# A minibinder against plant glycerol-3-phosphate dehydrogenase

A phenylalanine on a helix of the target, the NAD⁺-dependent glycerol-3-phosphate dehydrogenase of a flowering plant, lay against the turn of a hairpin in this 67-residue minibinder. Both hairpin strands paired with target strands. All structures and outcomes here were computed, and none was measured in an experiment.

Target sequence: MVDTPLCPLKVVTNLQEAVWDADIVVNGLPSTETREVFEELSKYWKERISVPVIISLAKGIEASLDPIPRIITPTQMISSAAGVPTENILYLGGPNIASEIYNKEYANARICGSTKWRKPLAKFLRQPHFIVWDNSDIVTHEVMGGLKNVYAIGAGMVAALTNESATSKSVYFAHCTSEMIFITHLLTEQPEKLAGPLLADTYVTLLKGRNAWYGQMLAKGELRLDMGDSIKGKGMIQGISAVGAFFELLSQPSLSVLHPEENKQVAPAELCPILKRLYRILIKRGAPSGRHPPSPEGRNHERPS

Starting binder: SPSPGLVRFYALFEHKGFKIAVLINISKEDAKNLERFKEKVAEKSRPFSGGLPFLISISPEAQEAMQ

Predicted starting complex, target first:
Amino acid sequence: MVDTPLCPLKVVTNLQEAVWDADIVVNGLPSTETREVFEELSKYWKERISVPVIISLAKGIEASLDPIPRIITPTQMISSAAGVPTENILYLGGPNIASEIYNKEYANARICGSTKWRKPLAKFLRQPHFIVWDNSDIVTHEVMGGLKNVYAIGAGMVAALTNESATSKSVYFAHCTSEMIFITHLLTEQPEKLAGPLLADTYVTLLKGRNAWYGQMLAKGELRLDMGDSIKGKGMIQGISAVGAFFELLSQPSLSVLHPEENKQVAPAELCPILKRLYRILIKRGAPSGRHPPSPEGRNHERPS
Amino acid sequence: SPSPGLVRFYALFEHKGFKIAVLINISKEDAKNLERFKEKVAEKSRPFSGGLPFLISISPEAQEAMQ
């Protein structure tokens, strides 16, 4: 087989030029930019006969509280914004670390979506060192993807405050995954089949990444909460907005669950103490009405048990 | 709008006959010398055939999304 040279990579800054004739669009933008970009992009596709395929990497979550509390995932944002059939919108996620993909021999990814596209796209994206698996449960993957960024901030705080104690990090992992599984089961239909693979993805994220780094910096006092969730040169810290979205959704009285020990209906957030604490630290103390940022070491955690 | 220090970057390539647009943000430093940066991106994308893993690696937000 003769080696075929790669087509020249073209770089543009105009959205219409980039997407007007694209067959596949890969969304690597943060979820906070996704809706606006795909609304604009859809204008350039109005006259197209062929329906483009969209592969989203975004993990940011929004909450919709009325009329019924629910999450809105990035692929759902794209579907409504672009008017593209949901069967043509897929999610691509880890577990992987981008620098390891770039420098290492093997990496793994999961492409999630419709039966029509998930297997052909897995084959299309596959490389000798980039192994792509397919799955049908796009919502579970996106929900777990958003949740892992939330709990990764807490993992960074634990690591910094305990001087990288392996025991403390392991206990944190056990508790945060219990909360993640509970939340995912509440918000999706059958996450149990994916618990193992999704926990592997979570484990990698808790060890490394921008959310864990941000948690470390806050705990060390090297960053302040009033700097917001967009760090110069680093981009959006998506775990911060996800904390807000998940906690506010799970605090709605209309979305109640039976408390396992008290036999009363409570908001699901009452069963998520780590999420609740992260919300208090990252959202309440970072809000504009909170003039002074709290200590990044999390000293407002209860010291006594 | 992109976060401070980042700029919007649209990378276009062809893989197995399909036109692919990748929407990411990259650092302003990487964007300053776009022509040199394009050559680097094209070179690094060759080992991965289709270039997606490298494009992910140069965007802080896409890196986070893929973890």
């Amino acid at each position: 087989m003769v080696d075929t040279p790669l087509c020249p990579l073209k770089v543009v800054t105009n959205l219409q030029e980039a997407v007007w004739d694209a067959d596949i669009v890969v969304n690597g933008l943060p979820s906070t930019e996704t809706r606006e970009v795909f609304e604009e992009l859809s204008k350039y596709w109005k006259e197209r006969i062929s329906v483009p395929v969209i592969i989203s990497l975004a993990k940011g979550i929004e909450a919709s509280l009325d009329p019924i509390p629910r999450i809105i995932t990035p692929t759902q944002m794209i579907s409504s914004a672009a008017g593209v059939p949901t069967e043509n919108i897929l999610y691509l996620g880890g577990p992987n670390i981008a620098s390891e993909i770039y420098n290492k021999e093997y990496a793994n990814a999961r492409i999630c979506g419709s039966t029509k596209w998930r297997k052909p796209l897995a084959k299309f994206l596959r490389q000798p060192h980039f192994i792509v698996w397919d799955n049908s449960d796009i919502v579970t993957h996106e929900v777990m993807g958003g949740l892992k960024n939330v709990y990764a901030i807490g993992a960074g705080m634990v690591a910094a405050l305990t001087n990288e104690s392996a025991t403390s990090k392991s206990v944190y992992f056990a508790h945060c995954t219990s909360e993640m599984i509970f939340i995912t089961h509440l918000l999706t239909e059958q996450p149990e089949k994916l618990a193992g693979p999704l926990l592997a993805d979570t484990y990698v994220t808790l060890l490394k990444g921008r959310n864990a780094w941000y948690g470390q910096m806050l705990a060390k006092g090297e960053l302040r909460l009033d700097m917001g969730d967009s760090i110069k040169g680093k981009g959006m810290i998506q775990g911060i907005s996800a904390v807000g979205a998940f906690f506010e959704l799970l605090s709605q009285p209309s979305l109640s669950v039976l408390h396992p020990e008290e036999n009363k209906q409570v908001a699901p957030a009452e069963l998520c103490p780590i999420l609740k604490r992260l919300y208090r630290i990252l959202i309440k103390r970072g809000a504009p009405s909170g003039r002074h940022p709290p200590s990044p070491e999390g000293r407002n955690h209860e010291r006594p048990s | 709008s992109p976060s401070p220090g980042l700029v919007r970057f649209y990378a276009l390539f062809e893989h197995k006959g399909f036109k692919i647009a990748v929407l990411i943000n990259i650092s302003k430093e990487d964007a300053k010398n776009l022509e040199r940066f394009k050559e680097k991106v094209a070179e690094k994308s060759r080992p991965f055939s289709g270039g997606l893993p490298f494009l992910i690696s140069i965007s802080p937000e896409a890196q986070e999304a893929m973890q």

Each candidate carried one mutation in the binder and was compared with the baseline, the best design up to that point.

## The binder's third strand and flanking helices

The first candidate had threonine in place of Ser57, a third-strand residue resting on target Ala98 and Tyr102. For this variant, the predicted strength of binding persisted. Threonine kept target Ala98 and traded Tyr102 for Ile101, apparently an even exchange.

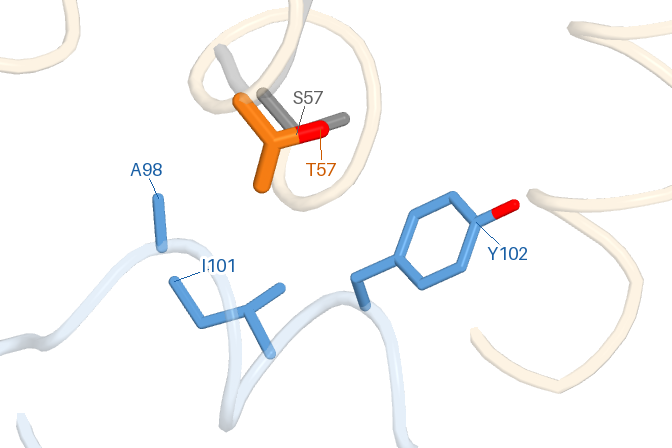
Threonine in place of Ser57 near target Ala98, Ile101 and Tyr102, with the old side chain gray, the new one orange and the target blue. In every panel, a dashed line is a polar contact in that particular model; the description keeps to bonds found in a majority of the models.

Next came phenylalanine in place of Pro60, which sat in the third helix, touching target Lys234 and hydrogen-bonding through its backbone to target Arg210. This variant was predicted to bind about as well as the baseline. The pose shifted and the ring reached target Leu57, Leu92, Gly93 and Asn96, perhaps only making up for the contacts left behind.

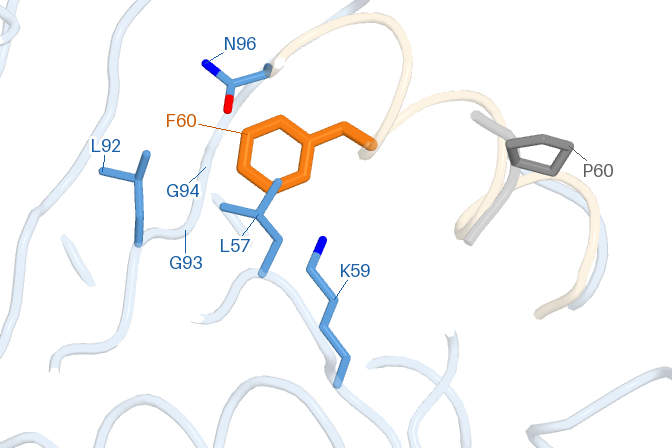
Phenylalanine in place of Pro60 near target Leu57, Leu92 and Asn96, with the old binder laid onto the new pose.

Asparagine in place of Phe48 removed a second-helix ring that lay on target Ile101 and His129. On this prediction, the mutation would make binding no different. Asparagine met target Pro128 instead, suggesting that the ring contributed little in this pose.

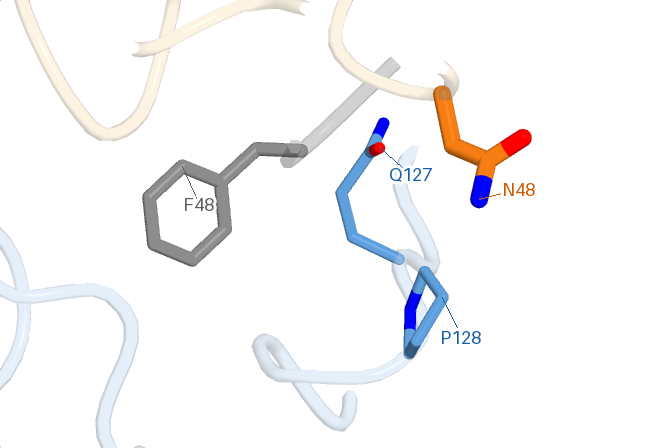
Asparagine in place of Phe48 near target Gln127 and Pro128, with the old binder laid onto the new pose.

## The hairpin turn and the third helix

Glycine in place of Lys16 took away a side chain that leaned from the hairpin turn onto target Phe124. Its modelled influence on binding was neutral. Glycine only grazed that ring, but binder Phe18 gained contact with target Ile24, which may have compensated.

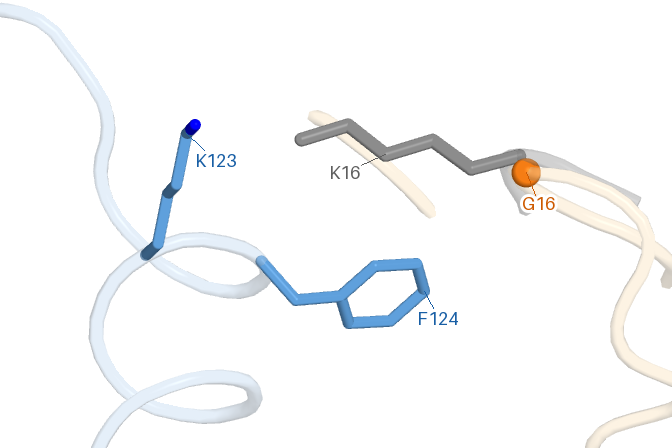
Glycine in place of Lys16 beside target Lys123 and Phe124.

Tyrosine in place of Glu64 altered a third-helix residue with a salt bridge to target Arg210 and hydrogen bonds to target Asn211 and Gln238. Predicted binding afterward was about the same. Tyrosine lost those links and merely brushed target Lys59 and Gly209. Polar pairs compete with water, so their net value may have been small.

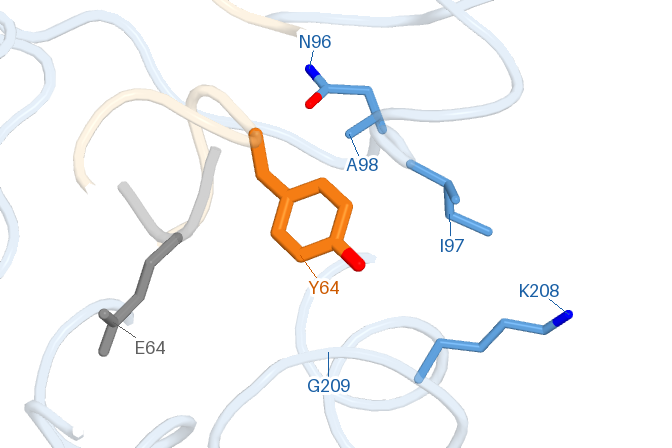
Tyrosine in place of Glu64 near target Asn96, Lys208 and Gly209, with the old binder laid onto the new pose.

Arginine in place of Pro60 put a charge at the position that touched target Arg210 and Lys234. The computed strength of binding held steady. In a shifted pose, arginine hydrogen-bonded to target Asn96 and the backbone of target Leu92, gains possibly offset by the like charge of nearby target Lys59.

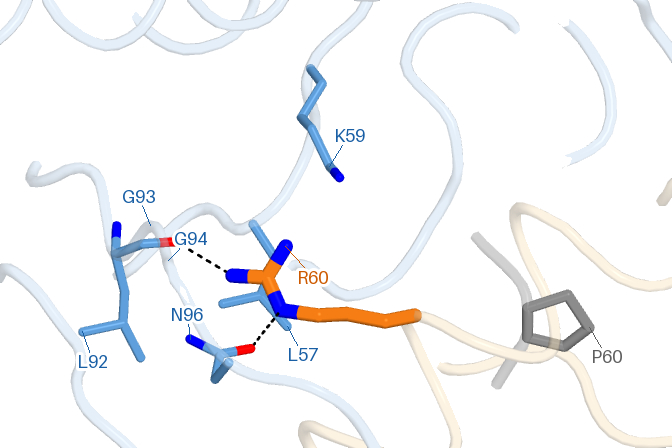
Arginine in place of Pro60 near target Lys59, Leu92 and Asn96, with the old binder laid onto the new pose.

## Side chains along the strands

Isoleucine in place of Ala11 enlarged a first-strand residue that scarcely reached target Leu9 and Lys10. The variant was expected to bind much as before. Isoleucine only skimmed those residues and target Val11, so the added bulk probably buried little surface.

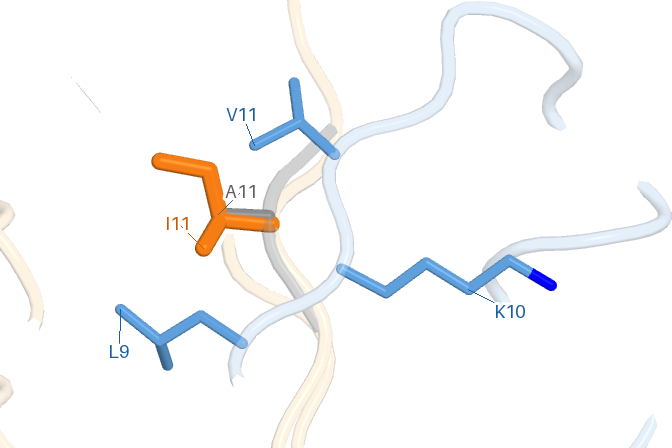
Isoleucine in place of Ala11 alongside target Leu9, Lys10 and Val11.

Methionine in place of Phe54 removed the third strand's aromatic contact with target Tyr102. By the prediction, binding would be essentially unchanged. Methionine found no lasting partner, implying that the ring pairing was dispensable. The starting design remained the baseline.

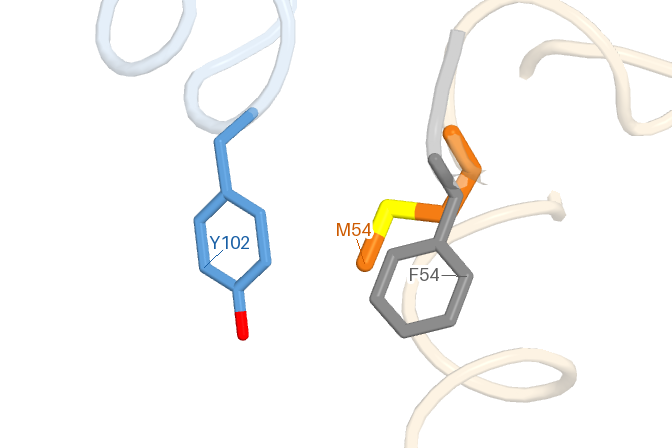
Methionine in place of Phe54 near target Tyr102.

Methionine in place of Phe18 changed a second-strand residue lying against target Asp23 and Phe124. This mutation was predicted to favor binding, and it was carried forward. Methionine kept both partners, while binder Leu23 moved from target Phe38 to Leu15, and binder Glu64 gained contacts with target Gly209 and the Arg210 backbone. A flexible hydrophobic chain may have let the hairpin settle better than a rigid ring did.

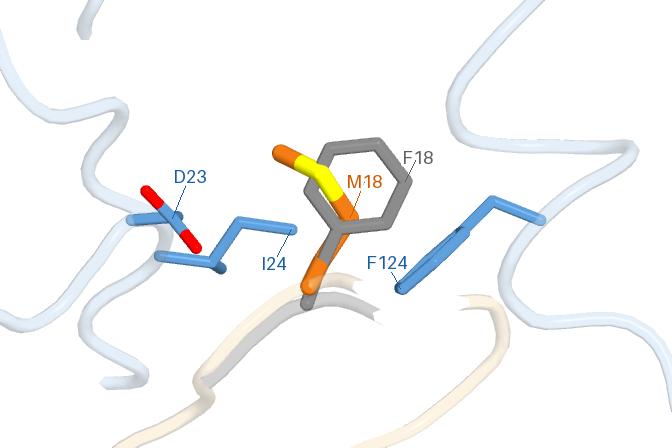
Methionine in place of Phe18 beside target Asp23, Ile24 and Phe124.

Threonine in place of Ser57 returned on the Met18 baseline, where serine touched only target Ala98. This time, predicted binding was weaker. Threonine held no stable contact, and the interactions gained alongside Met18 disappeared. Since the same mutation had been neutral earlier, the cost of its branched side chain seemed to depend on the surrounding design.

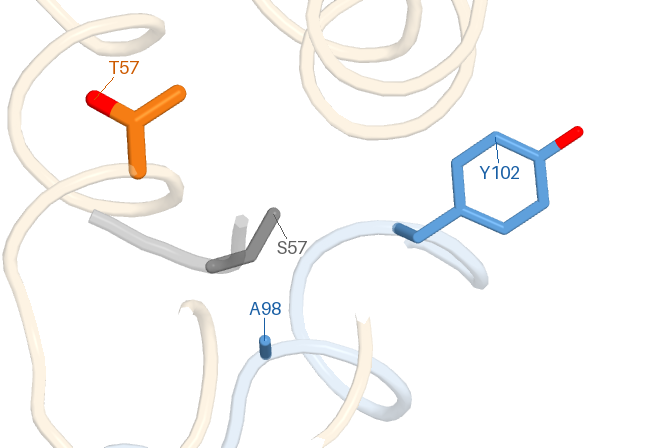
Threonine in place of Ser57 near target Ala98 and Tyr102.

## The binder's terminal loops

Leucine in place of Pro4 altered the N-terminal loop, where proline shared a backbone hydrogen bond with target Gly233. The predicted strength of binding shrank sharply. Leucine touched target Ser230, Gly235 and Met236, but the hydrogen bond was gone. Proline restricts backbone rotation and may have held the loop in a useful shape.

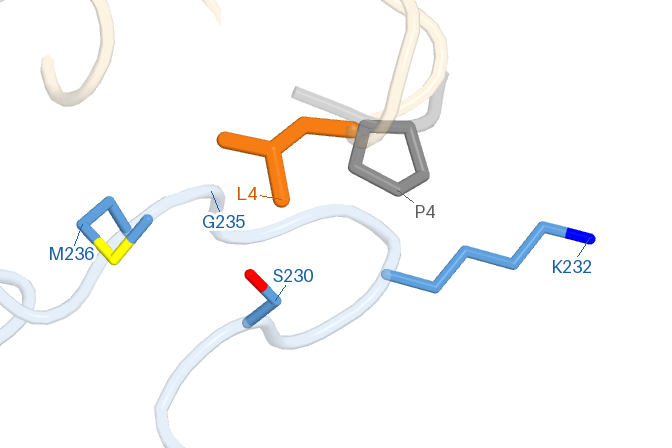
Leucine in place of Pro4 near target Ser230, Lys232, Gly235 and Met236.

Methionine in place of Pro4 put an unbranched chain at the same link to target Gly233. This variant was predicted to bind worse than the baseline. Methionine retained the hydrogen bond and touched target Lys232, which might explain why it cost less than leucine. Together, the two results pointed to a role for proline's rigidity beyond that bond.

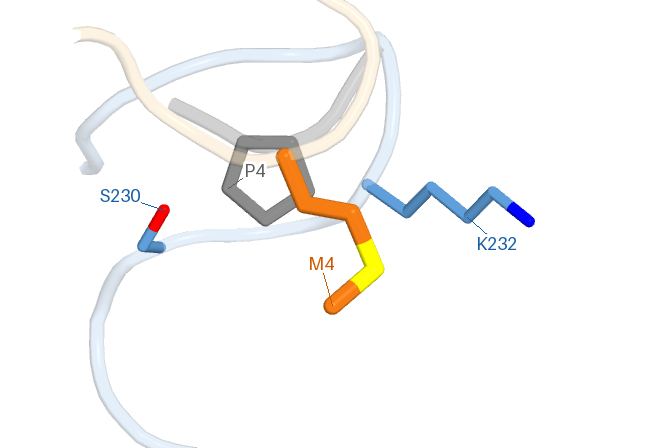
Methionine in place of Pro4 near target Ser230 and Lys232.

Lysine in place of Gln67 changed the C-terminal residue, which rested on target Asn96 and hydrogen-bonded through its backbone to target Lys59. On this prediction, binding would be about the same. Lysine kept that bond and added another from its backbone to target Lys148, while binder Met66 took over the packing. With the backbone making the bonds, side-chain identity probably mattered little. The Met18 design stayed the baseline.

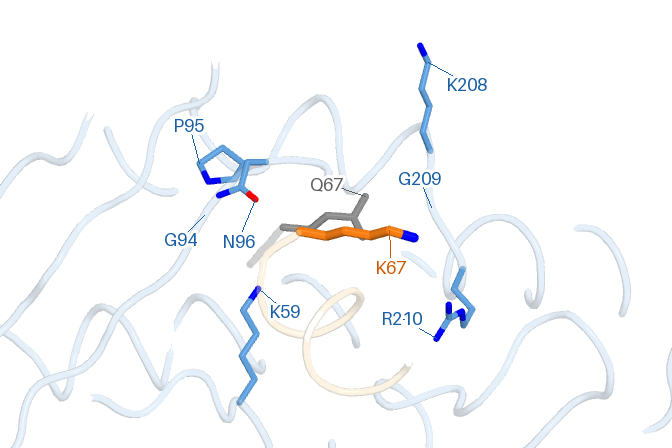
Lysine in place of Gln67 near target Lys59, Asn96 and Arg210.

## The first strand

Isoleucine in place of Arg8 replaced a residue that lay on target Leu29 and formed a salt bridge with target Glu33. The mutation strongly disfavored modelled binding. Isoleucine still touched both residues but could not pair with the acid, so the missing positive charge was the likely cause.

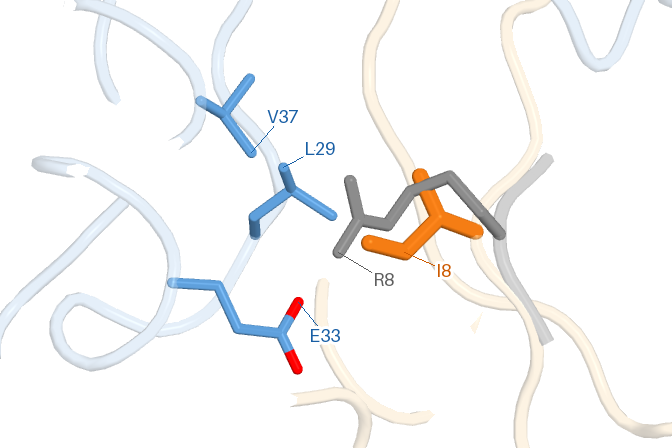
Isoleucine in place of Arg8 near target Leu29, Glu33 and Val37.

Isoleucine in place of Leu12 moved the branch of a side chain that touched target Lys10, Val12 and Ala18, at a backbone pairing with target Lys10. Predicted binding after this mutation was stronger, and it became the baseline. Isoleucine kept the pairing and the contacts with target Val12 and Ala18. The pose shifted, and binder Ser1 and Ser3 gained hydrogen bonds to target Glu36 and Glu33, respectively. Isoleucine's preference for strands may have helped, although the local contacts did not explain the rearrangement.

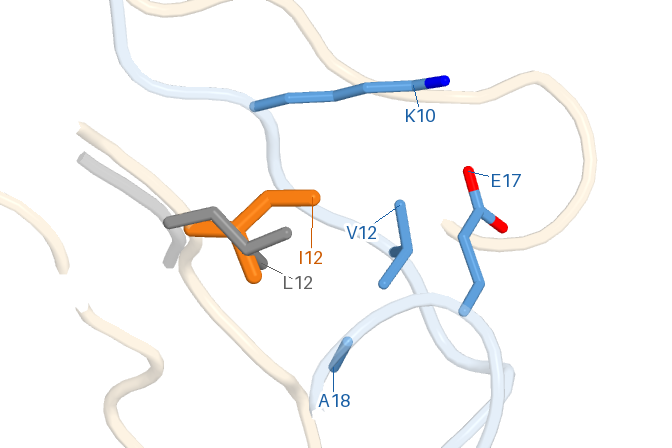
Isoleucine in place of Leu12 near target Lys10, Val12, Glu17 and Ala18.

## The interface as a whole

The best design combined methionine in place of Phe18 with isoleucine in place of Leu12. It was predicted to bind far better than the starting binder, and its interface was modelled with confidence.

Final binder: SPSPGLVRFYAIFEHKGMKIAVLINISKEDAKNLERFKEKVAEKSRPFSGGLPFLISISPEAQEAMQ

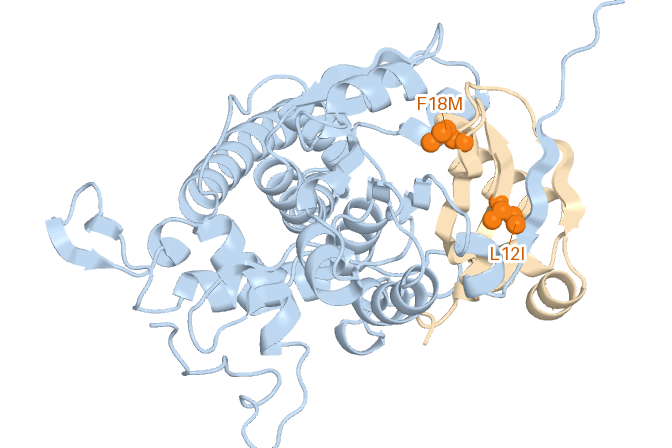
The final complex, with the target pale blue, the binder pale orange and binder Ile12 and Met18 as orange spheres.

In this pose, the binder's third strand paired with target Cys7, Leu9 and Val11, and binder Phe48 lay among target Val26, Ile55, Leu57, Leu92 and Leu125. The tolerance seen earlier at binder positions 48 and 54 therefore might not carry over.

The predictions favored a hairpin whose backbone paired with target Lys10 and Val12 on one side and target Ile24 and Val26 on the other. On that frame, they preferred a β-branched hydrophobic residue at binder position 12 against target Val12 and Ala18, a flexible hydrophobic one at 18 against target Phe124, a positive arginine at 8 facing target Glu33, and a rigid proline at 4. They disfavored trading Arg8 for isoleucine or Pro4 for a larger hydrophobic residue and, once Met18 was present, threonine at 57. Extra bulk or charge at binder positions 11, 60 and 67 brought no predicted gain.